Student: The target is the CMP/dCMP-type deaminase domain-containing protein from unclassified Caudoviricetes.
Target sequence: MTPTQLCRYAATGSRDPSTKVGAVVTNADGLIVGGGFNDFPPGIPDHWWEDRELKYRGVVHAEANAILEAGRFHCLGGTIYVSAHPCRDCAKLIVASGLKKVVCPSGPWRDDPAIIATVNDAAELLQLCGIEMEEIGE
Starting binder sequence: SLQALLRLRDELKQIVKDLKEFLAEVIEKMKTSAEAYMGAYRFLKKLITRVQENIGRTKAAIAEARRQ

Here is the predicted structure of the unmutated complex.
């Protein structure tokens, strides 16, 4: 089980009807120490998945859930594998967690100006902060 | 389509099988190094449960499609 395959498997845990994303964290030694998928925190009702505005209010991104599951100490010097390119907010969290590398598909997951903008912002922030980015095909 | 749902069900079942095999490896390694593997263990337990629930939802969709 590779981290890339596992993050693709992790995406299948999501209940998001539109976009399913998975993420896996490896520590500095390459050990899998956490993972996650885009999901609600406990206590949010399932019917929020069917209302776009409520969904965006409640959903936690796969990257955030994976970093929380790994814990900060295991993130230091590690790598995050994501089944989609990180957004601006997740790029901030990736930098803050002490991760040094991101492995993900290239480009936005939809041809939408807001998504294109947040992907571009994320890539600029990761480069500025010295985070290595490895882009993979689909 | 019904064929797409059947393929999805079978794919998710294979994913559960692969995840359970990996979880068994993690549990074995935890016997000698529990702290480093705890995050992976919690993640895999949650993921397997969610994919099994999604298999159930897919089976319900298959049954509905067959009634039409």
């Amino acid at each position: 089980m590779t981290p890339t395959q596992l993050c693709r498997y992790a995406a299948t845990g999501s209940r998001d009807p539109s976009t399913k994303v998975g993420a896996v964290v490896t520590n500095a030694d390459g050990l899998i120490v956490g993972g996650g998928f885009n999901d609600f925190p406990p206590g949010i009702p399932d019917h929020w998945w069917e209302d776009r505005e409520l969904k965006y209010r409640g959903v936690v991104h796969a990257e955030a859930n994976a970093i929380l599951e790994a814990g900060r100490f295991h993130c230091l010097g590690g790598t995050i594998y994501v089944s989609a390119h990180p957004c601006r907010d997740c790029a901030k969290l990736i930098v803050a967690s002490g991760l040094k590398k991101v492995v993900c598909p290239s480009g936005p997951w939809r041809d939408d100006p807001a998504i294109i903008a947040t992907v571009n912002d994320a890539a600029e922030l990761l480069q500025l902060c010295g985070i290595e980015m490895e882009e993979i095909g689909e | 389509s019904l064929q797409a749902l059947l393929r999805l069900r079978d794919e998710l079942k294979q994913i559960v099988k692969d995840l359970k095999e990996f979880l068994a490896e993690v549990i074995e390694k935890m016997k000698t190094s529990a702290e480093a593997y705890m995050g992976a263990y919690r993640f895999l337990k949650k993921l397997i449960t969610r994919v099994q629930e999604n298999i159930g939802r897919t089976k319900a969709a298959i049954a509905e499609a067959r009634r039409q």
Every structure and every binding outcome we discuss is the output of a prediction model, not a laboratory measurement. The first candidate puts phenylalanine in place of Leu44, in the binder's second helix. Would that change disrupt binding to the target?

Tutor: Yes, binding is predicted to be disrupted, and by a large margin, so the incumbent stays. Leu44 only grazes the target's Leu6, while the phenylalanine reaches both Leu6 and Ile32. Its neighbours pay for that: the binder's Phe43 loses Leu6 and Gly34, and its Phe22 loses Ile32. Probably the larger ring crowds side chains that were already well placed.

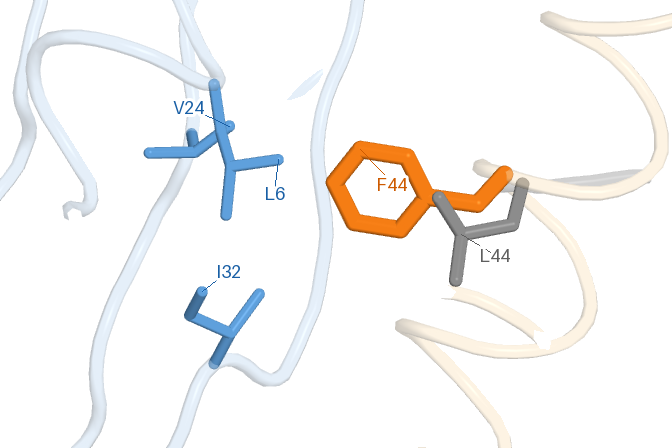
Phenylalanine in place of Leu44, old side chain gray and new one orange, with the target's Leu6, Val24 and Ile32 in blue. The close-ups each come from a single predicted structure, whose polar contacts are dashed; a bond that most other predictions lack is treated as absent in the text.

Student: My supervisor wants this one checked: with leucine in place of Ile15, in the first helix, is the candidate a better binder than the incumbent?

Tutor: No, it's modelled as a far poorer binder, and isoleucine stays. Ile15 rests against the target's Tyr9 and Thr12; leucine keeps Tyr9 but loses Thr12. The binder's Leu12 also lets go of Thr12, and its Asp18 loses both its hydrogen bond to Tyr9 and its contact there. The two side chains are equally greasy, so the likely issue is shape.

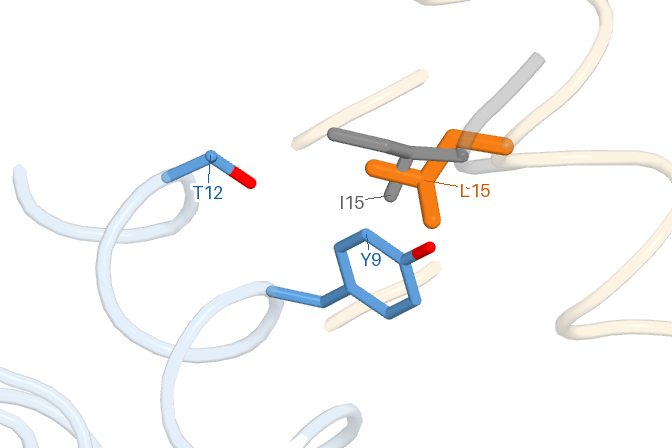
Leucine in place of Ile15, with the target's Tyr9 and Thr12.

Student: Next is asparagine in place of Ser1, at the binder's very start. Does it tend to improve or spoil binding?

Tutor: It tends to improve it, according to the prediction, so this candidate becomes the incumbent and Asn1 is carried forward. Neither serine nor asparagine has a lasting contact with the target. The one difference at the interface is far from the change: the binder's Arg50 gains a hydrogen bond to the backbone of the target's Gly13. The contacts don't show how residue 1 could cause that.

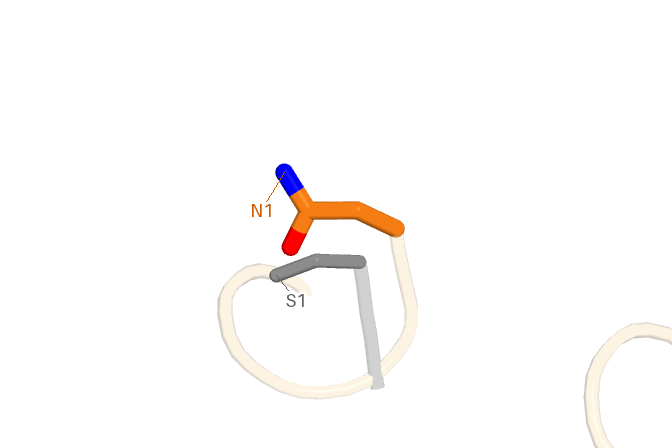
Asparagine in place of Ser1; no target residue is close enough to be drawn.

Student: Would glutamine in place of Asn54, in the second helix, disrupt binding to the target?

Tutor: No, predicted binding looks undisturbed: the two are about level, and the incumbent keeps Asn54. Asparagine's side chain hydrogen-bonds to the backbone of the target's Thr12, and the longer glutamine does the same with Ser14 instead. Both are polar amides, which may be why one can stand in for the other, even though a few neighbouring contacts with Thr12 and Gly13 are lost.

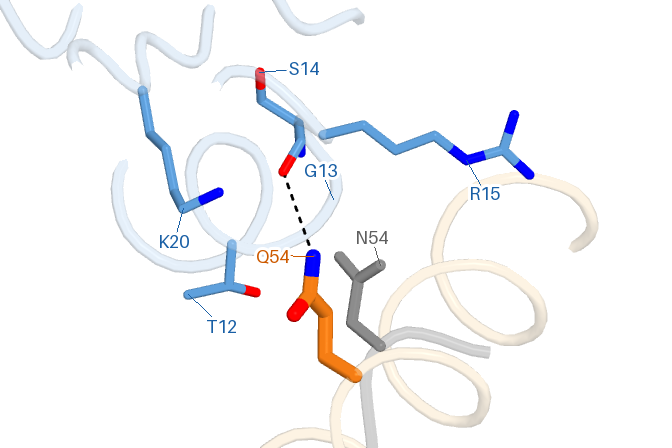
Glutamine in place of Asn54, with the target's Thr12, Gly13, Ser14, Arg15 and Lys20.

Student: Is the candidate with lysine in place of Val51, also in the second helix, a better binder than the incumbent?

Tutor: No, it's a much poorer binder by the prediction, and Val51 stays. The valine sits against the target's Thr12. The lysine can't be placed with any confidence, so no contact can be credited to it. A plausible reading is that this spot suits a small, greasy side chain and not a long, charged one.

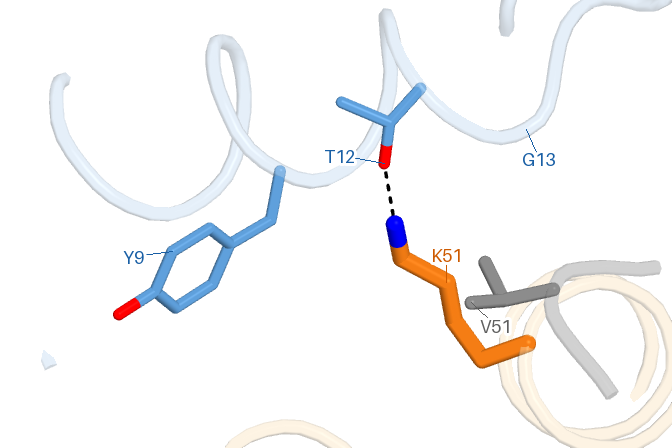
Lysine in place of Val51, with the target's Tyr9, Thr12 and Gly13.

Student: What about glutamate in place of Arg57, further along that helix? Does it tend to improve or spoil binding?

Tutor: It tends to spoil it, the model suggests, so Arg57 remains. In the incumbent, Arg57 lies against the target's Arg15, an awkward pairing of like charges, but it also forms a salt bridge with the target's Asp46. Glutamate holds on to neither residue. Reversing the charge rules out the bridge to Asp46, which may be part of the cost.

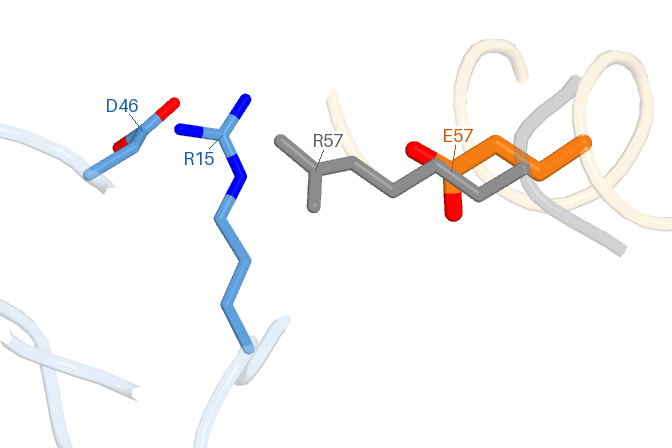
Glutamate in place of Arg57, with the target's Arg15 and Asp46.

Student: Would tryptophan in place of Leu47, in the middle of the second helix, disrupt binding?

Tutor: Yes, severely, by the prediction, and Leu47 is kept. This is instructive, because the tryptophan touches more than the leucine did. Leu47 meets the target's Ala10 and Phe37; tryptophan adds Leu6, Tyr9 and a hydrogen bond to Thr12. Yet the binder's first helix loses ground: Leu12 leaves Thr12, while Asp18 and Leu19 leave Tyr9. Perhaps the bulky ring system takes up room those residues need.

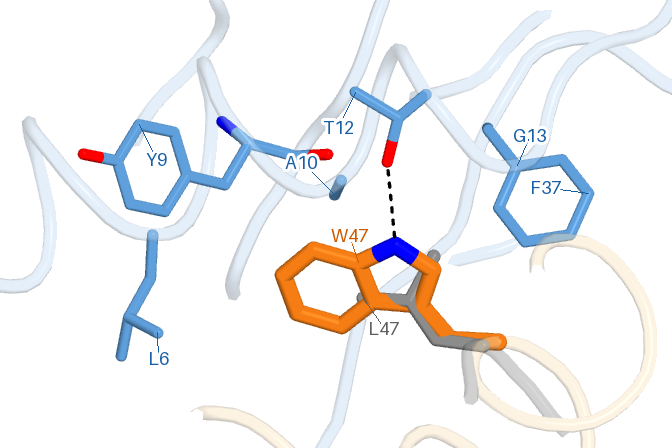
Tryptophan in place of Leu47, with the target's Leu6, Tyr9, Ala10, Thr12, Gly13 and Phe37.

Student: Here is one for my supervisor again: arginine in place of Glu11, in the first helix. Is it a better binder than the incumbent?

Tutor: No, it's predicted to be far poorer, and Glu11 stays. Glu11 has no lasting contact with the target, and the arginine makes only a faint one with Thr12. Nothing else at the interface changes, so the contacts don't explain so large a drop.

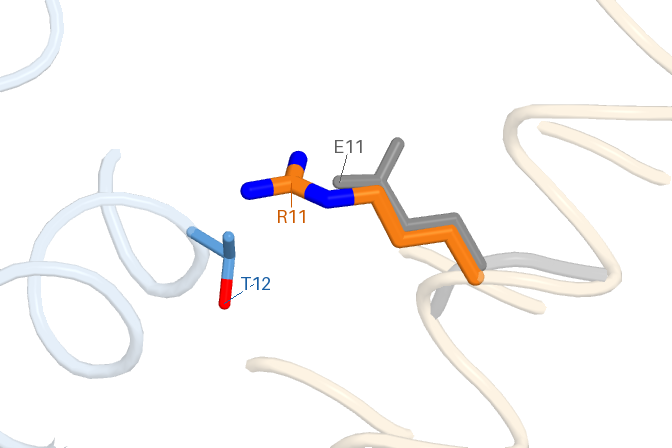
Arginine in place of Glu11, with the target's Thr12.

Student: Does tryptophan in place of Phe22, near the end of the first helix, tend to improve or spoil binding?

Tutor: It tends to spoil it, and the predicted loss is large, so Phe22 stays. The phenylalanine touches the target's Met1, Leu6 and Ile32. Tryptophan keeps Leu6 and Ile32 but loses Met1. Both are aromatic, so the extra size is the likelier problem.

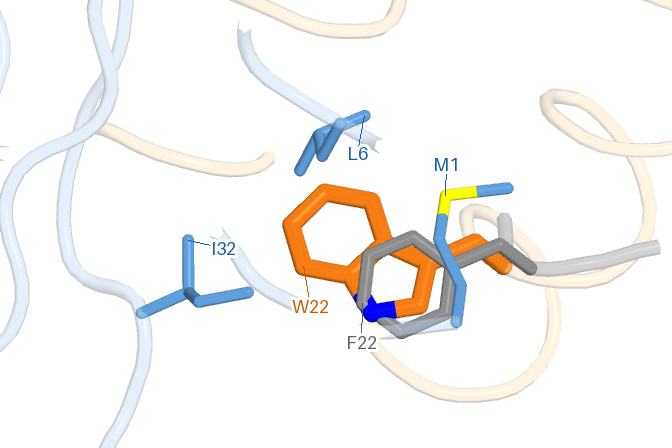
Tryptophan in place of Phe22, with the target's Met1, Leu6 and Ile32.

Student: Would valine in place of Leu19, in the first helix, disrupt binding?

Tutor: Yes, the model has binding badly disrupted, and Leu19 is retained. Leucine sits firmly against the target's Tyr9, whereas valine makes only weak contact with Tyr9 and Met1. Elsewhere the binder's Arg42 gains Glu69 and its Leu44 gains Leu6, but that doesn't rescue the candidate. Valine is greasy too, so it is probably just too short.

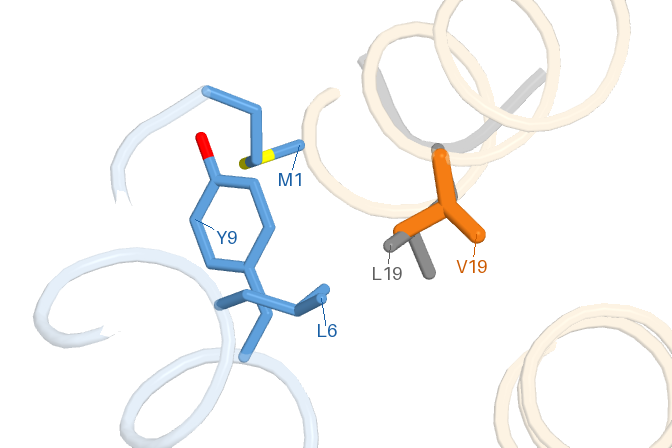
Valine in place of Leu19, with the target's Met1, Leu6 and Tyr9.

Student: Is the candidate with histidine in place of Lys46, in the second helix, a better binder than the incumbent?

Tutor: No, they're predicted to be on par, so Lys46 stays. Both side chains rest against the target's Phe37. There is some reshuffling elsewhere, including the loss of the salt bridge between the binder's Arg57 and the target's Asp46, with little net effect. Contact with Phe37 may matter more here than lysine's full charge.

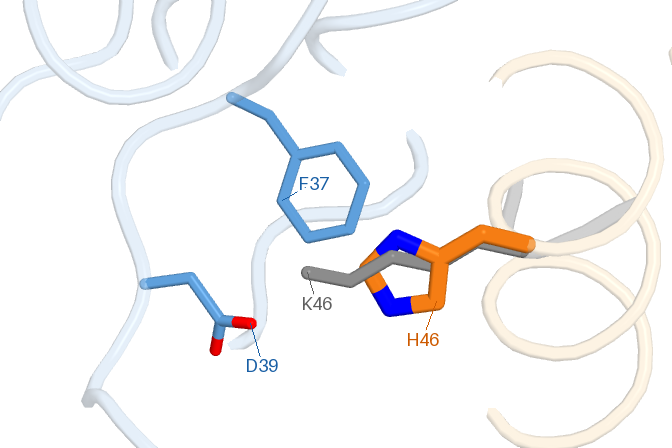
Histidine in place of Lys46, with the target's Phe37 and Asp39.

Student: Now arginine in place of Asp18, in the first helix. Does it tend to improve or spoil binding?

Tutor: It tends to spoil it, the prediction says, and Asp18 is kept. The surprise is that arginine still hydrogen-bonds to the target's Tyr9 and still lies against it, just as aspartate does. So the local contacts don't account for the loss. The swap from negative to positive charge is a possible cause, but only a possible one.

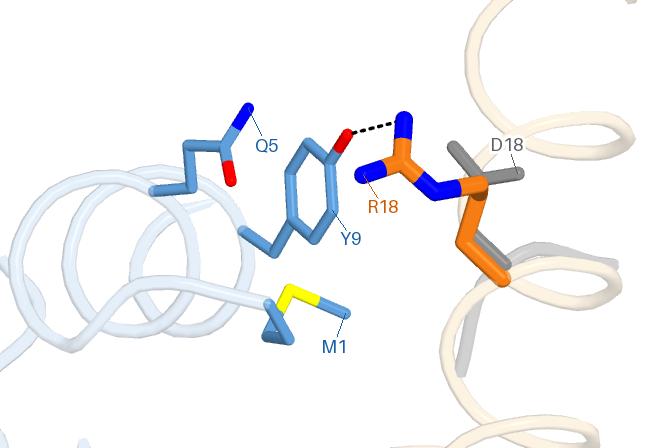
Arginine in place of Asp18, with the target's Met1, Gln5 and Tyr9.

Student: Back to position 19: would glutamate in place of Leu19 disrupt binding?

Tutor: Yes, by a wide margin in the prediction, and Leu19 stays once more. Leucine's contact with the target's Tyr9 has no replacement, because the glutamate can't be positioned reliably. A charged side chain is likely a poor substitute for a greasy one here.

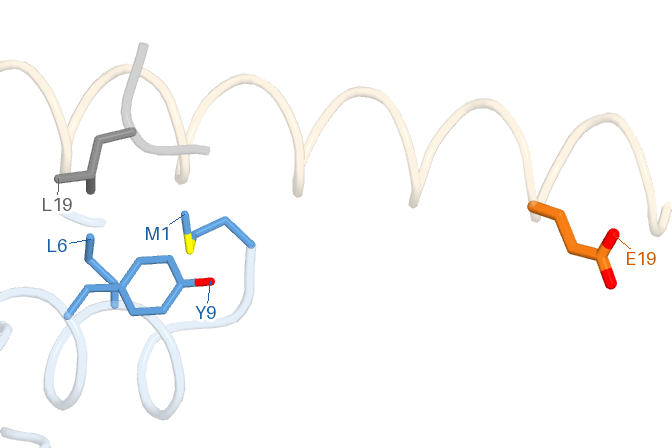
Glutamate in place of Leu19, laid onto the earlier design's pose, with the target's Met1, Leu6 and Tyr9.

Student: And position 18 again, with tyrosine in place of Asp18. Is that a better binder than the incumbent?

Tutor: No, the model puts them on par, so Asp18 stays. Tyrosine keeps the contact with the target's Tyr9 but gives up the hydrogen bond. That suggests the bond isn't essential. It also fits the idea that a positive charge, rather than the loss of aspartate itself, is what hurts at this position.

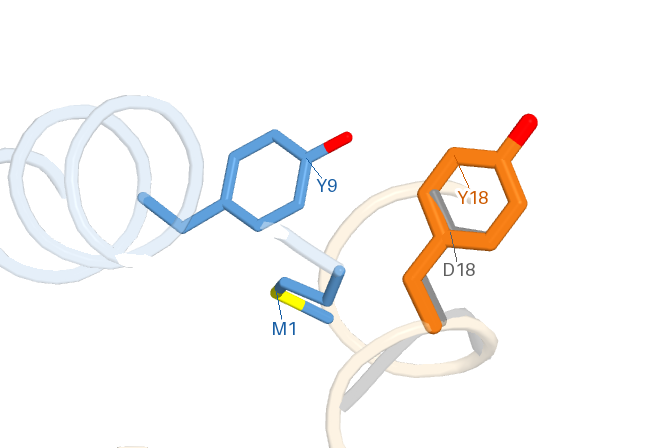
Tyrosine in place of Asp18, with the target's Met1 and Tyr9.

Student: Does isoleucine in place of Phe22 tend to improve or spoil binding?

Tutor: It tends to spoil it, as modelled, and Phe22 remains. Isoleucine keeps the target's Met1 but loses Leu6 and Ile32, the reverse of what tryptophan does. A smaller side chain without a ring probably can't span all three residues.

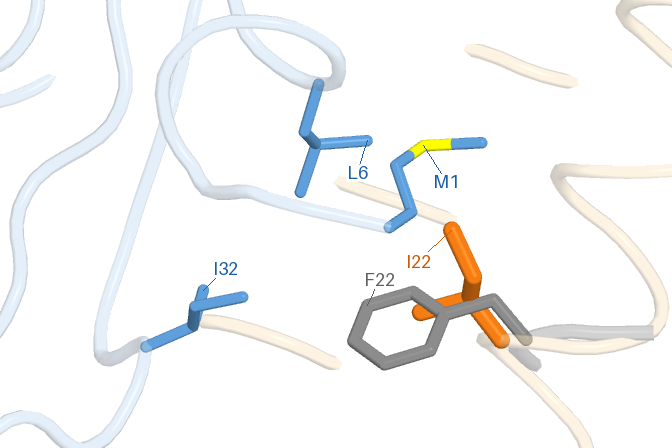
Isoleucine in place of Phe22, with the target's Met1, Leu6 and Ile32.

Student: Would serine in place of Phe43, in the second helix, disrupt binding?

Tutor: Yes, the predicted damage is large, and Phe43 stays. The phenylalanine covers the target's Leu6, Ala10, Gly34, Gly35 and Gly36. Serine touches only Gly35, though its side chain does hydrogen-bond to that residue's backbone. One such bond presumably can't repay the loss of so much greasy surface.

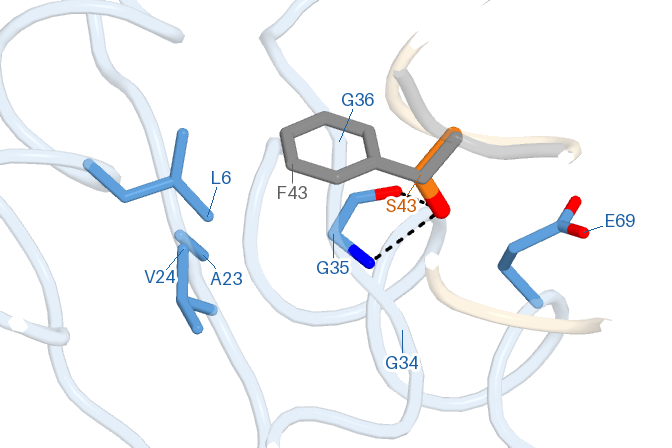
Serine in place of Phe43, with the target's Leu6, Ala23, Val24, Gly34, Gly35, Gly36 and Glu69.

Student: My supervisor's next query is glutamate in place of Lys59, late in the second helix. Is it a better binder than the incumbent?

Tutor: Yes, it's the better binder by the prediction. It becomes the incumbent, so Glu59 joins Asn1. Neither lysine nor glutamate has a lasting contact with the target. Elsewhere, the binder's Asn54 gains a hydrogen bond to the backbone of Ser14, while Phe22 loses Leu6, Phe43 loses Gly36 and Arg50 loses its bond to Gly13. That tally doesn't explain the gain.

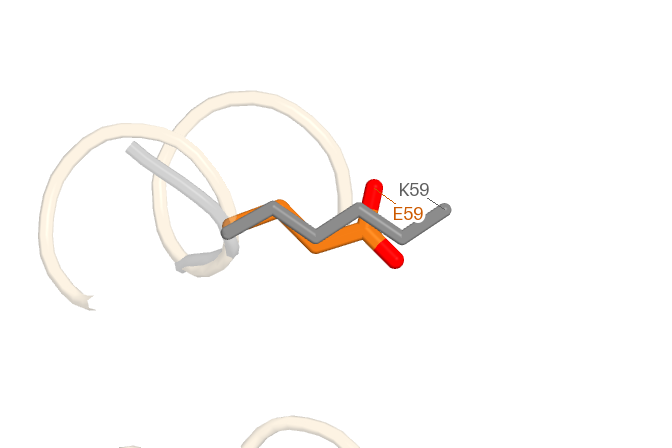
Glutamate in place of Lys59; no target residue is close enough to be drawn.

Student: Does isoleucine in place of Thr58, right next door, tend to improve or spoil binding?

Tutor: It seems to do neither in the model, so Thr58 stays. Neither side chain has a lasting contact with the target. Arg50 regains its bond to the backbone of Gly13 and Asn54 loses its bond to Ser14, which makes little overall difference.

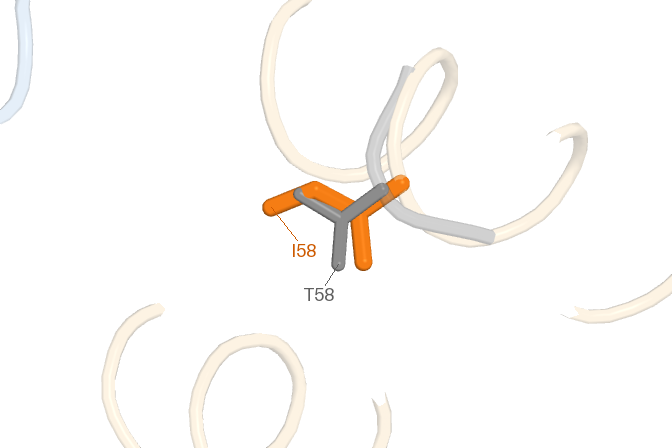
Isoleucine in place of Thr58; no target residue is close enough to be drawn.

Student: Position 15 once more, now in the newer incumbent: would leucine in place of Ile15 disrupt binding?

Tutor: Yes, it is again predicted to be worse, though the drop isn't called as large as in the starting design. Ile15 stays. As before, leucine keeps the target's Tyr9 but loses Thr12, and the binder's Leu12 and Asp18 lose their contacts too. The same pattern in two backgrounds strengthens the case for isoleucine's shape.

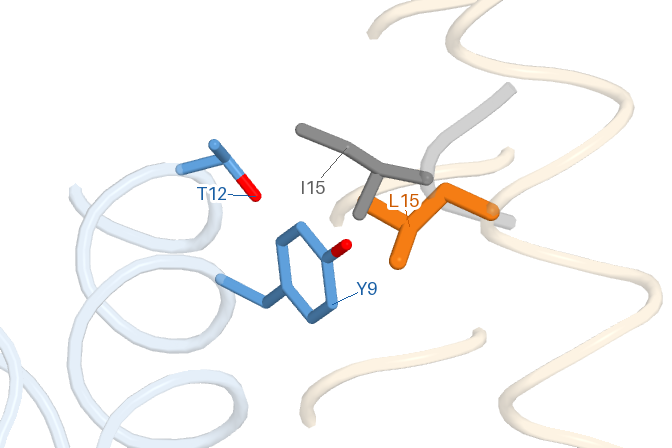
Leucine in place of Ile15, with the target's Tyr9 and Thr12.

Student: So which design is best overall?

Tutor: The incumbent with asparagine in place of Ser1 and glutamate in place of Lys59. It is predicted to bind better than the starting design, through an interface that is modelled with confidence.
Final binder sequence: NLQALLRLRDELKQIVKDLKEFLAEVIEKMKTSAEAYMGAYRFLKKLITRVQENIGRTEAAIAEARRQ

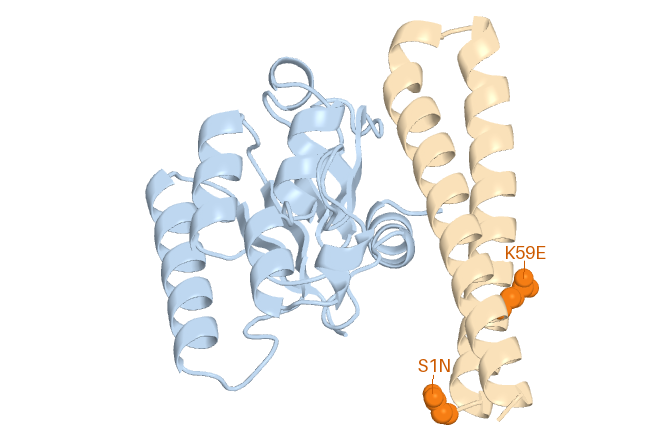
The whole final complex, target pale blue and binder pale orange, with the side chains that differ from the start as orange spheres.

Student: What does this target want from a binder?

Tutor: The predictions favor two helices presenting a closely fitted greasy face. On the first, keep isoleucine at 15 for Tyr9 and Thr12, leucine at 19 for Tyr9, and phenylalanine at 22, where both a larger and a smaller side chain lose. On the second, keep phenylalanine at 43 over Leu6, Ala10 and the glycine strand, leucine at 47 against Ala10 and Phe37, and a small greasy residue at 51. Leave leucine at 44, since a bigger ring there appears to disturb its neighbours.

Charge needs care. Arginine is favored over glutamate at 57, and arginine does poorly at 11 and 18. Other positions are more forgiving: 54 accepts either amide, 46 accepts lysine or histidine, 18 accepts aspartate or tyrosine, and 58 accepts threonine or isoleucine.

What to avoid is oversized rings in filled spots, and charged or small polar groups where greasy contact is needed. Don't simply count contacts either: tryptophan at 47 gains several and still does far worse. Finally, the two changes that help, at 1 and 59, touch nothing on the target, so positions outside the interface are worth testing, even though the reason for their benefit remains open.